# Shaping a nanobody interface against a cupin protein

Target, a bacterial cupin type-2 domain-containing protein: MSTPAKPTVFIDNDRVVVTEWRFAPGASTGWHRHGHDYVVVPLMDGKVKLLTKDGETLAEMKKGVPYYRSEGVEHDVINANDGEYAFIEIELK

Starting nanobody, numbered sequentially: DVQLVESGGGLVQPGGSLRLSCAASGRPISSYDLGWFRQAPGKEREFIGAIDRHTGMLYYALSEYGRFTISRDNSKNTLYLQMNSLRPEDTAVYYCAATKNNNLLDREYYDYWGQGTLVTVSS

Predicted starting complex, target first:
């Protein structure tokens, strides 16, 4: 049983939800499906493990370099670094 | 329409290396998220890795992590797969693929595919 990642909601309005996700080593968001398009902004360099129905993937994250993903992505996001990891998630309503 | 042609496959001994190329024409590869897939005999086409068109962010299947490296050269309109420490289990037809969707980890979202290049790893 992995440690849950800690979400902190900074903004939740009619247009966006902005959440910081903070992960102890090995921590996990738990399996979830995104109901909105979203942007992720990594807060530090590192790697996350993505568990999907098609397998396990490592994503190589770069501090401050955002990426965009579509509604419908379904996965579990796990900190694959030796130390703490974090990113900002911006969901677009 | 973008057209994709893989090359660089062949016979290699276990522990060896190969570099695959995916030459694109018709459209710039910078307009697409790009992926590498492979299909072993009797198996479904499986994801190897991908590169995000905007950021260059890289994704790799965990089972091959550390052995394969994806890169692209937009000026040559070419995607690459460097494969190291090859094993007999890597024997497969390797495909490059392109999509304008933002779900680049799912093979069902890829619209354009090359014909494939065969890699055989055998002693």
């Amino acid at each position: 049983m992995s440690t849950p990642a800690k979400p902190t909601v900074f903004i939740d309005n009619d247009r966006v939800v902005v959440t910081e996700w903070r992960f102890a080593p090995g921590a996990s968001t738990g399996w979830h499906r995104h109901g909105h398009d979203y942007v992720v902004v990594p807060l530090m360099d590192g790697k996350v493990k993505l568990l999907t129905k098609d397998g396990e993937t490592l994503a190589e994250m770069k501090k401050g370099v955002p990426y965009y993903r579509s509604e419908g992505v379904e996965h579990d996001v796990i900190n694959a670094n030796d130390g703490e990891y974090a990113f900002i998630e911006i969901e677009l309503k | 329409d973008v057209q994709l042609v893989e090359s660089g496959g062949g016979l290699v001994q276990p522990g060896g290396s190969l570099r695959l190329s995916c030459a694109a024409s018709g459209r710039p590869i910078s307009s697409y998220d790009l992926g590498w897939f492979r299909q072993a005999p009797g198996k479904e086409r499986e994801f190897i890795g991908a590169i995000d068109r905007h950021t260059g962010m890289l994704y790799y299947a965990l089972s091959e992590y550390g052995r394969f490296t994806i890169s692209r050269d937009n000026s040559k309109n070419t995607l690459y797969l460097q494969m190291n420490s090859l094993r007999p289990e890597d024997t497969a037809v390797y495909y490059c693929a392109a999509t304008k969707n933002n779900n680049l980890l799912d093979r069902e979202y890829y619209d354009y595919w090359g014909q494939g290049t065969l890699v055989t790893v055998s002693s």

All structures and effects on binding here are computer predictions, not measurements.

## CDR2 positions 55 and 57

Candidate 1. What does Met57→His in the binder's CDR2 do?

Result: It ranks worse, so the starting design remains the template, the best design so far. Met57 lies against target Glu60, Met61 and Tyr67, while histidine yields no reliable binding pose. A flexible, nonpolar chain probably suits this patch better than a polar ring.

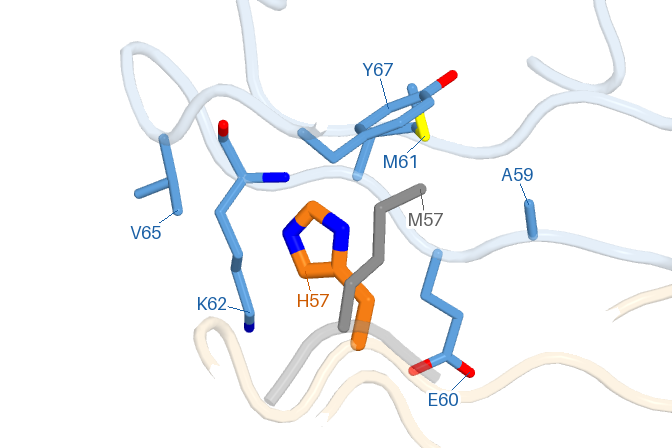
Met57→His near target Glu60, Met61 and Tyr67, with the old side chain gray, the new one orange and target residues blue. Here and below, any dashes link polar atoms that lie close in one sampled model; some don't hold up in repeat predictions, and the text doesn't count them.

Candidate 2. How does Thr55→Val in CDR2 fare?

Result: It ranks better and becomes the template. Both side chains touch target Val65. Valine replaces threonine's hydroxyl with a methyl group, likely a better match for that hydrophobic neighbour.

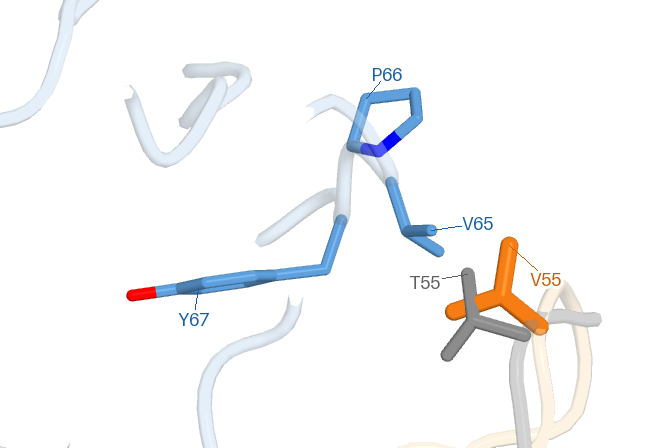
Thr55→Val beside target Val65, Pro66 and Tyr67.

## CDR3 around Asn102

Candidate 3. What follows from Val55→Thr with Asn102→Gly in CDR3?

Result: The pair is predicted to bind worse. Asn102 rests against target Tyr68, Arg69 and Ser70 and hydrogen-bonds to the serine, whereas glycine only grazes this stretch. Thr55 touches target Val65 and Tyr67 but undoes the previous gain, so either swap may contribute.

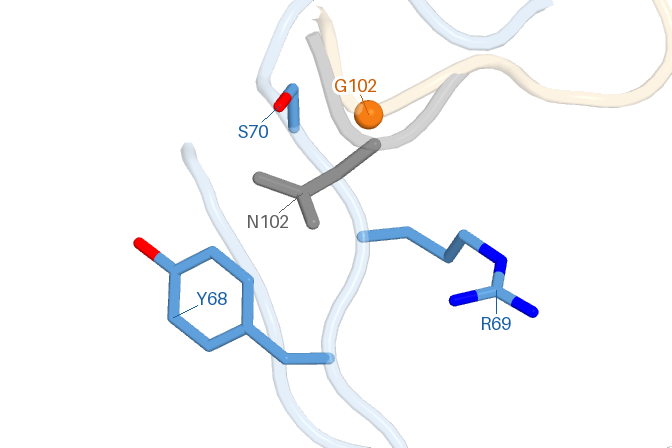
Asn102→Gly beside target Tyr68, Arg69 and Ser70.

Candidate 4. How do Asn102→Phe and Asp106→Lys, both in CDR3, compare with the template?

Result: Together they rank worse. Phe102 keeps only the contact with target Tyr68. Lys106 removes a like-charge pairing with target Asp54 but hardly reaches it, and binder Leu105 loses target Thr57.

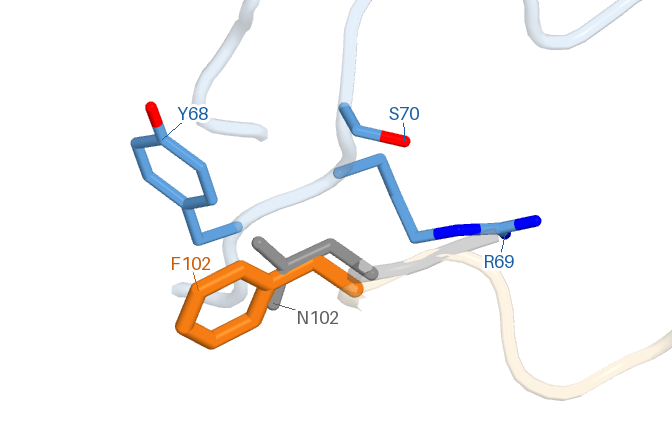
Asn102→Phe near target Tyr68, Arg69 and Ser70.

Candidate 5. What about Asn102→Trp alone?

Result: A weaker binder is expected. Tryptophan still touches target Tyr68, Arg69 and Ser70 but lacks the hydrogen bond, suggesting that a small polar group is worth more here than bulk.

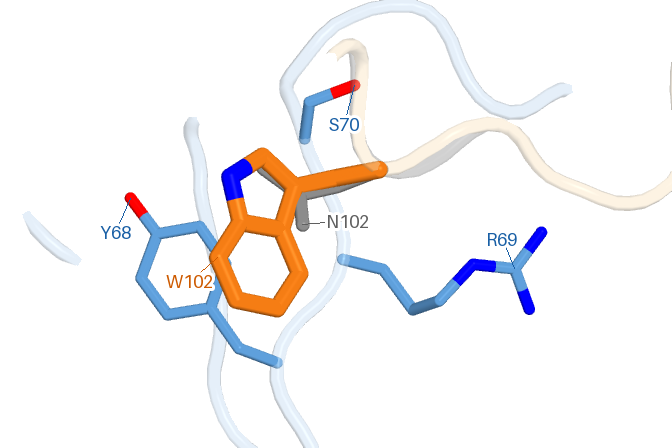
Asn102→Trp near target Tyr68, Arg69 and Ser70.

## The surface shared by CDR2 and CDR3

Candidate 6. What happens with Tyr59→Gln in CDR2 and Leu105→Arg in CDR3?

Result: The candidate ranks far worse and has no dependable pose. In the template, Tyr59 and Leu105 both cover target Leu50 and Thr57, and the tyrosine also meets target Ala59. Two polar replacements probably disrupt this shared packing.

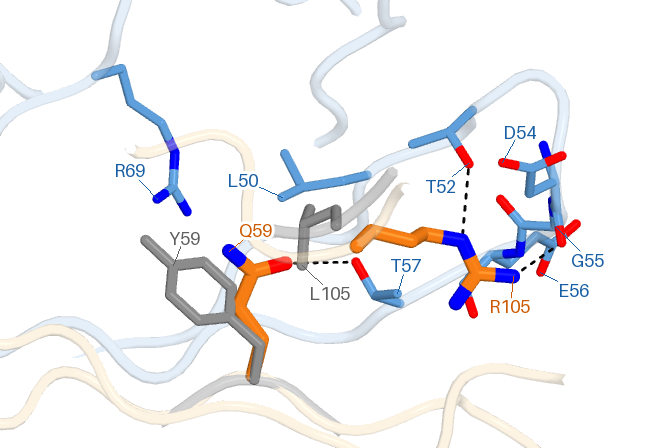
Tyr59→Gln and Leu105→Arg around target Leu50, Thr52 and Thr57.

Candidate 7. How does Met57→His fare alongside Arg107→Lys in CDR3?

Result: By the model, this design is far less likely to bind, and its placement is uncertain. The template's Met57 contacts target Tyr67, while Arg107 only brushes target Asp54. Histidine was already unfavourable alone, but the lysine's share is unknown.

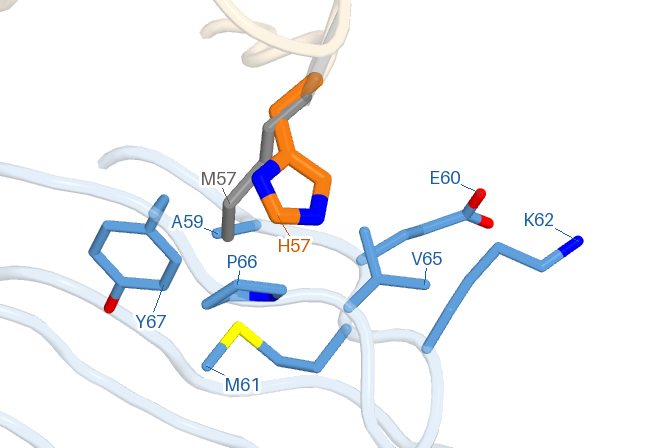
Met57→His near target Met61, Val65 and Tyr67.

Candidate 8. What does Leu105→Ile in CDR3 do?

Result: The swap is predicted to be beneficial and joins the template. Isoleucine keeps the contacts with target Leu50 and Thr57, and binder Glu108 gains a salt bridge to target Lys53. Branching nearer the backbone may settle the loop more favourably.

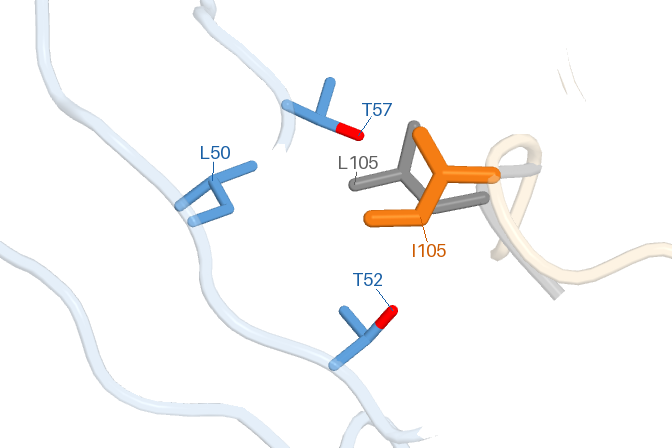
Leu105→Ile beside target Leu50, Thr52 and Thr57.

Candidate 9. What comes of Asp52→Glu in CDR2 with Leu104→Ile in CDR3?

Result: Predicted binding is far worse. Asp52 lightly touches target Tyr67 and Leu104 leans on target Arg69, while neither replacement holds a lasting contact. Even conservative swaps can alter fit, though these two cannot be judged separately.

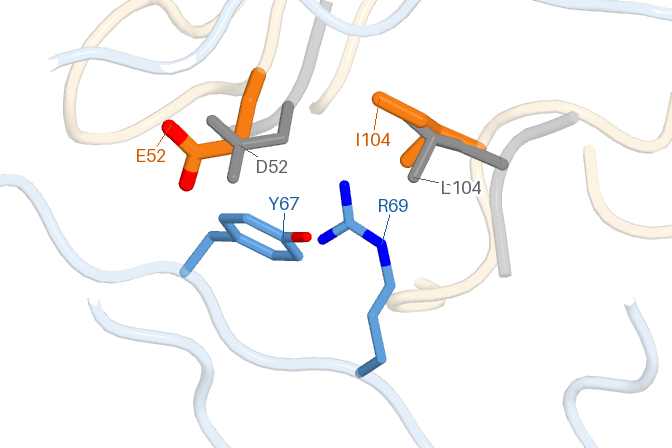
Asp52→Glu and Leu104→Ile near target Tyr67 and Arg69.

Candidate 10. How does Asn102→Trp behave now that the template carries Ile105?

Result: It ranks far worse. Contacts with target Tyr68 and Arg69 persist, but the hydrogen bond to target Ser70 again disappears. Binder Asn103 also loses target Val73 and binder Glu108 its salt bridge, suggesting that the large ring displaces the loop.

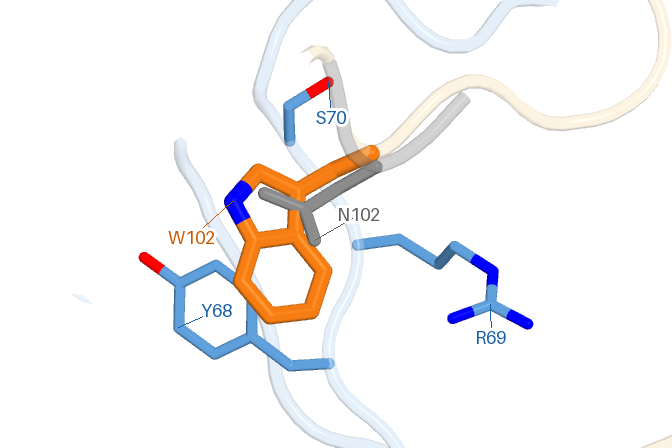
Asn102→Trp beside target Tyr68, Arg69 and Ser70.

Candidate 11. What is the effect of Gly56→Glu in CDR2 with Asp106→Glu in CDR3?

Result: The pair is predicted to bind better, and both swaps enter the template. The contacts do not explain why. Binder Glu56 finds no stable partner on the target, and Glu106 stays near target Asp54 while losing aspartate's salt bridge to target Lys53. Binder Asn103 and Leu104 also lose their packing against target Val73 and Arg69, respectively.

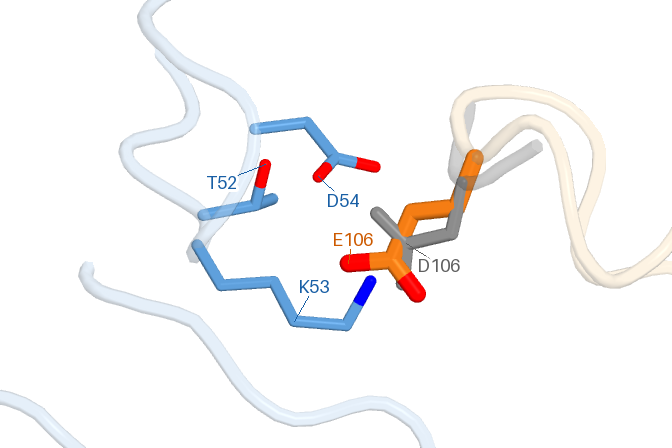
Asp106→Glu near target Thr52, Lys53 and Asp54.

## CDR3 positions 103 to 105

Candidate 12. How do Val55→Ile in CDR2 and Leu104→Tyr in CDR3 fare?

Result: A much weaker binder is expected. Ile55 still meets target Val65, but Tyr104 loses leucine's slight touch on target Arg69. Binder Tyr60 leaves target Glu60, although binder Arg107 gains a backbone hydrogen bond with target Asp54. Neither swap can be singled out.

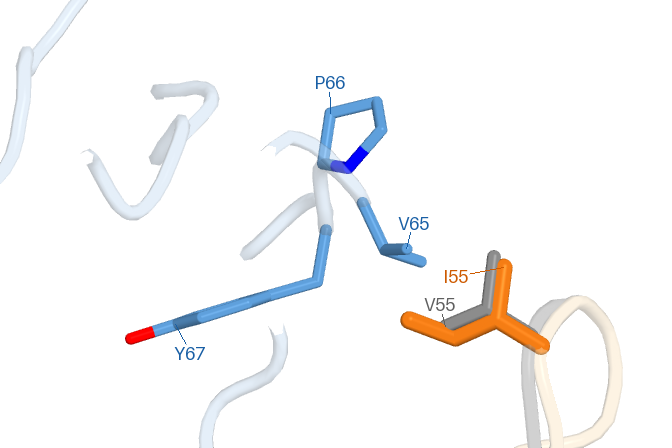
Val55→Ile beside target Val65, Pro66 and Tyr67.

Candidate 13. What does Leu104→Trp do by itself?

Result: It ranks far worse. Tryptophan makes no lasting target contact, binder Tyr59 loses target Thr57, and binder Ile105 loses target Leu50. Since Leu104 only skims target Arg69, its value may lie in shaping the loop.

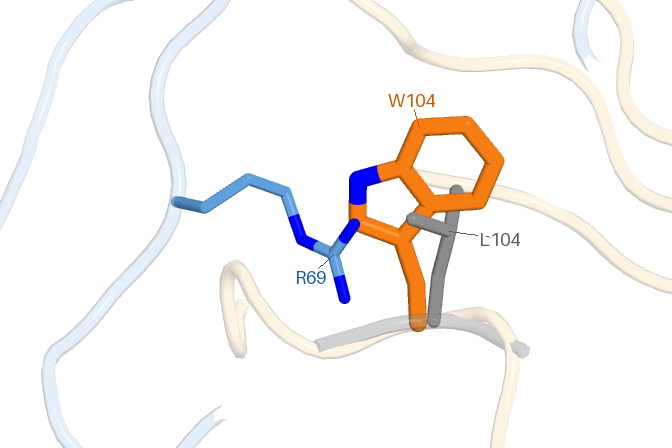
Leu104→Trp near target Arg69.

Candidate 14. And Ile105→Arg?

Result: This is predicted to be strongly deleterious. Arginine keeps target Leu50 and hydrogen-bonds to target His75, and binder Leu104 regains target Arg69. However, binder residues 105 and 59 both lose target Thr57, and the new contacts apparently cannot replace that compact packing.

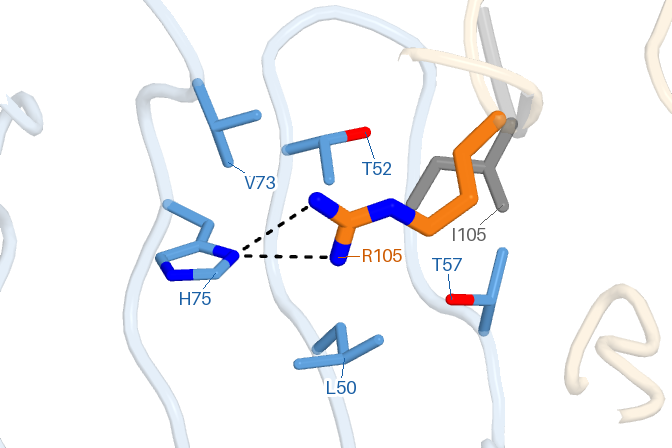
Ile105→Arg among target Leu50, Thr57 and His75.

Candidate 15. How does Asn103→Asp compare with the template?

Result: It is less likely to bind, by the model. Asn103 hydrogen-bonds to the backbone of target Ser70, whereas aspartate, lacking the amide donor, rests on target Val73. Binder Asn102 picks up bonds to that serine, but binder Ile105 loses target Leu50, so the compensation seems incomplete.

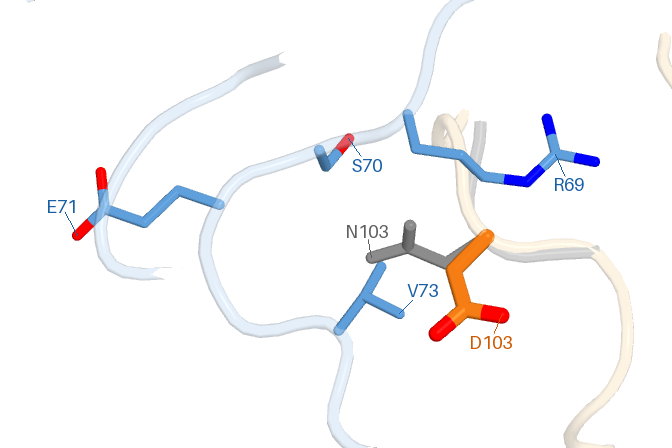
Asn103→Asp near target Arg69, Ser70 and Val73.

## The CDR2 strand and its neighbours

Candidate 16. What if Leu58→Tyr in CDR2 accompanies Asn103→Asp?

Result: The combination ranks far worse. Tyr58 preserves leucine's backbone hydrogen bond and packing with target Glu60. Asp103 trades the bond to target Ser70 for a salt bridge with target Arg69, and binder Ile105 again loses target Leu50. That loss recurs in both Asp103 designs and may outweigh the new charge pair.

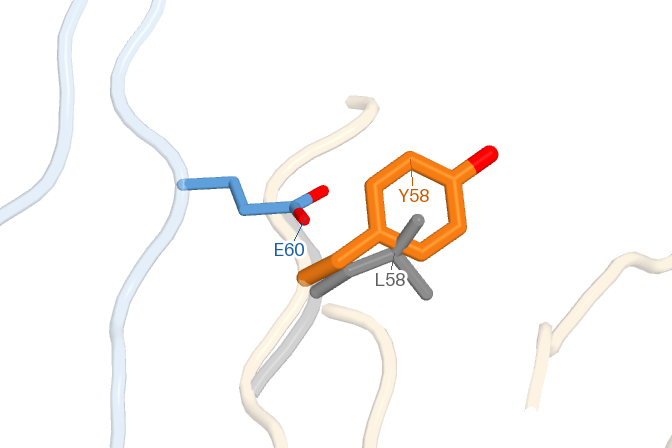
Leu58→Tyr beside target Glu60.

Candidate 17. What does Tyr59→Trp in CDR2 bring?

Result: It is predicted to bind worse. Tryptophan keeps target Leu50, Thr57 and Ala59 and adds target Tyr67 and Arg69, while binder Glu106 is no longer close to target Asp54. Yet binder Ile105 loses target Leu50, so the wider ring may crowd its packing partner.

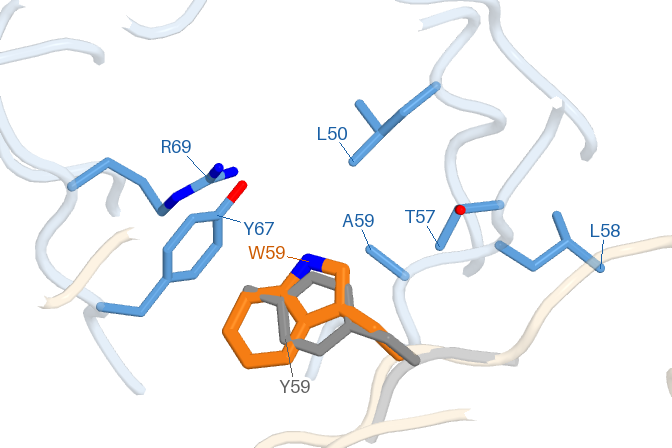
Tyr59→Trp among target Leu50, Thr57, Ala59, Tyr67 and Arg69.

Candidate 18. What happens with Val55→Thr in CDR2 and Ile105→Leu in CDR3?

Result: The pair ranks far worse, consistent with undoing two earlier gains. Thr55 still touches target Val65, but Leu105 holds only target Leu50, losing Thr57. New contacts from binder Asp52 and Leu104 to target Arg69, and from binder Met57 to target Met61, apparently fail to compensate.

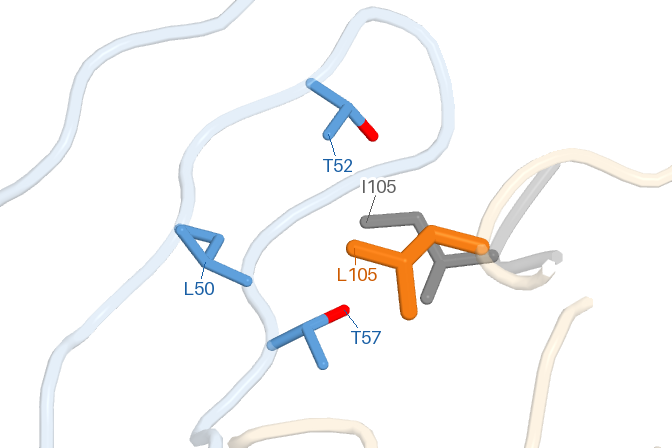
Ile105→Leu beside target Leu50, Thr52 and Thr57.

Candidate 19. How does Leu58→Lys in CDR2 fare?

Result: The swap is predicted to be roughly neutral, and the template stays unchanged. Lysine loses the packing against target Glu60 but keeps the backbone hydrogen bond to it, suggesting that this side-chain contact matters little.

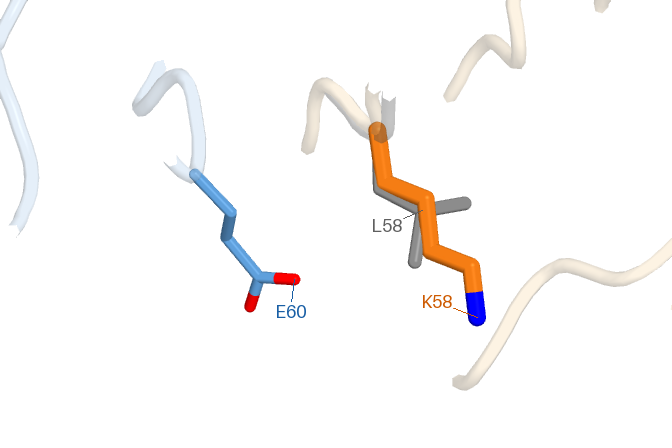
Leu58→Lys beside target Glu60.

## The whole interface

The best design is candidate 11, which carries Thr55→Val, Gly56→Glu, Leu105→Ile and Asp106→Glu. It ranks far better than the start, and its interface is modelled with confidence.

Final sequence: DVQLVESGGGLVQPGGSLRLSCAASGRPISSYDLGWFRQAPGKEREFIGAIDRHVEMLYYALSEYGRFTISRDNSKNTLYLQMNSLRPEDTAVYYCAATKNNNLIEREYYDYWGQGTLVTVSS

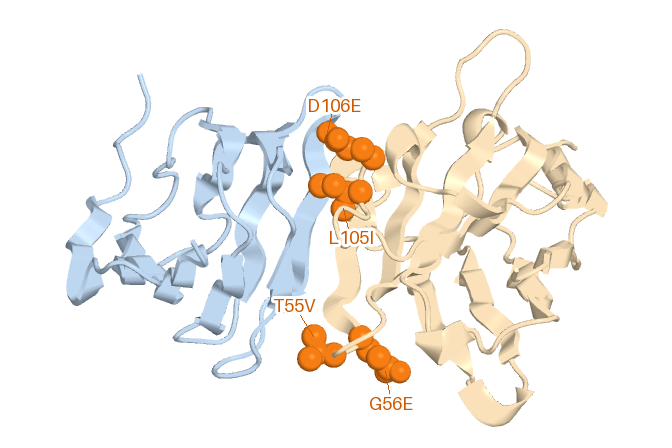
The final complex, with the target pale blue, the binder pale orange and side chains that differ from the start as orange spheres.

The predictions favour a binder that pairs with a target strand, with backbone hydrogen bonds from binder Leu58, Tyr60 and Leu62 to target Glu60, Leu58 and Glu56, respectively. The binder's framework residues Phe47 and Tyr65 add contacts alongside.

Around this pairing, they favour nonpolar side chains of moderate size: Val55 against target Val65, Met57 against target Tyr67, and Ile105 sharing target Leu50 and Thr57 with binder Tyr59. In CDR3, they prefer small polar asparagines at 102 and 103, facing target Tyr68 to Ser70, and leucine at 104. Binder Glu108 supplies a salt bridge to target Lys53, while the binder's glutamates at 56 and 106 are supported only as a pair.

The predictions disfavour histidine at binder position 57, tryptophan at 59, bulky rings at 102 or 104, aspartate at 103 and arginine at 105. Extra contacts are a poor trade when they cost the packing on target Leu50 and Thr57.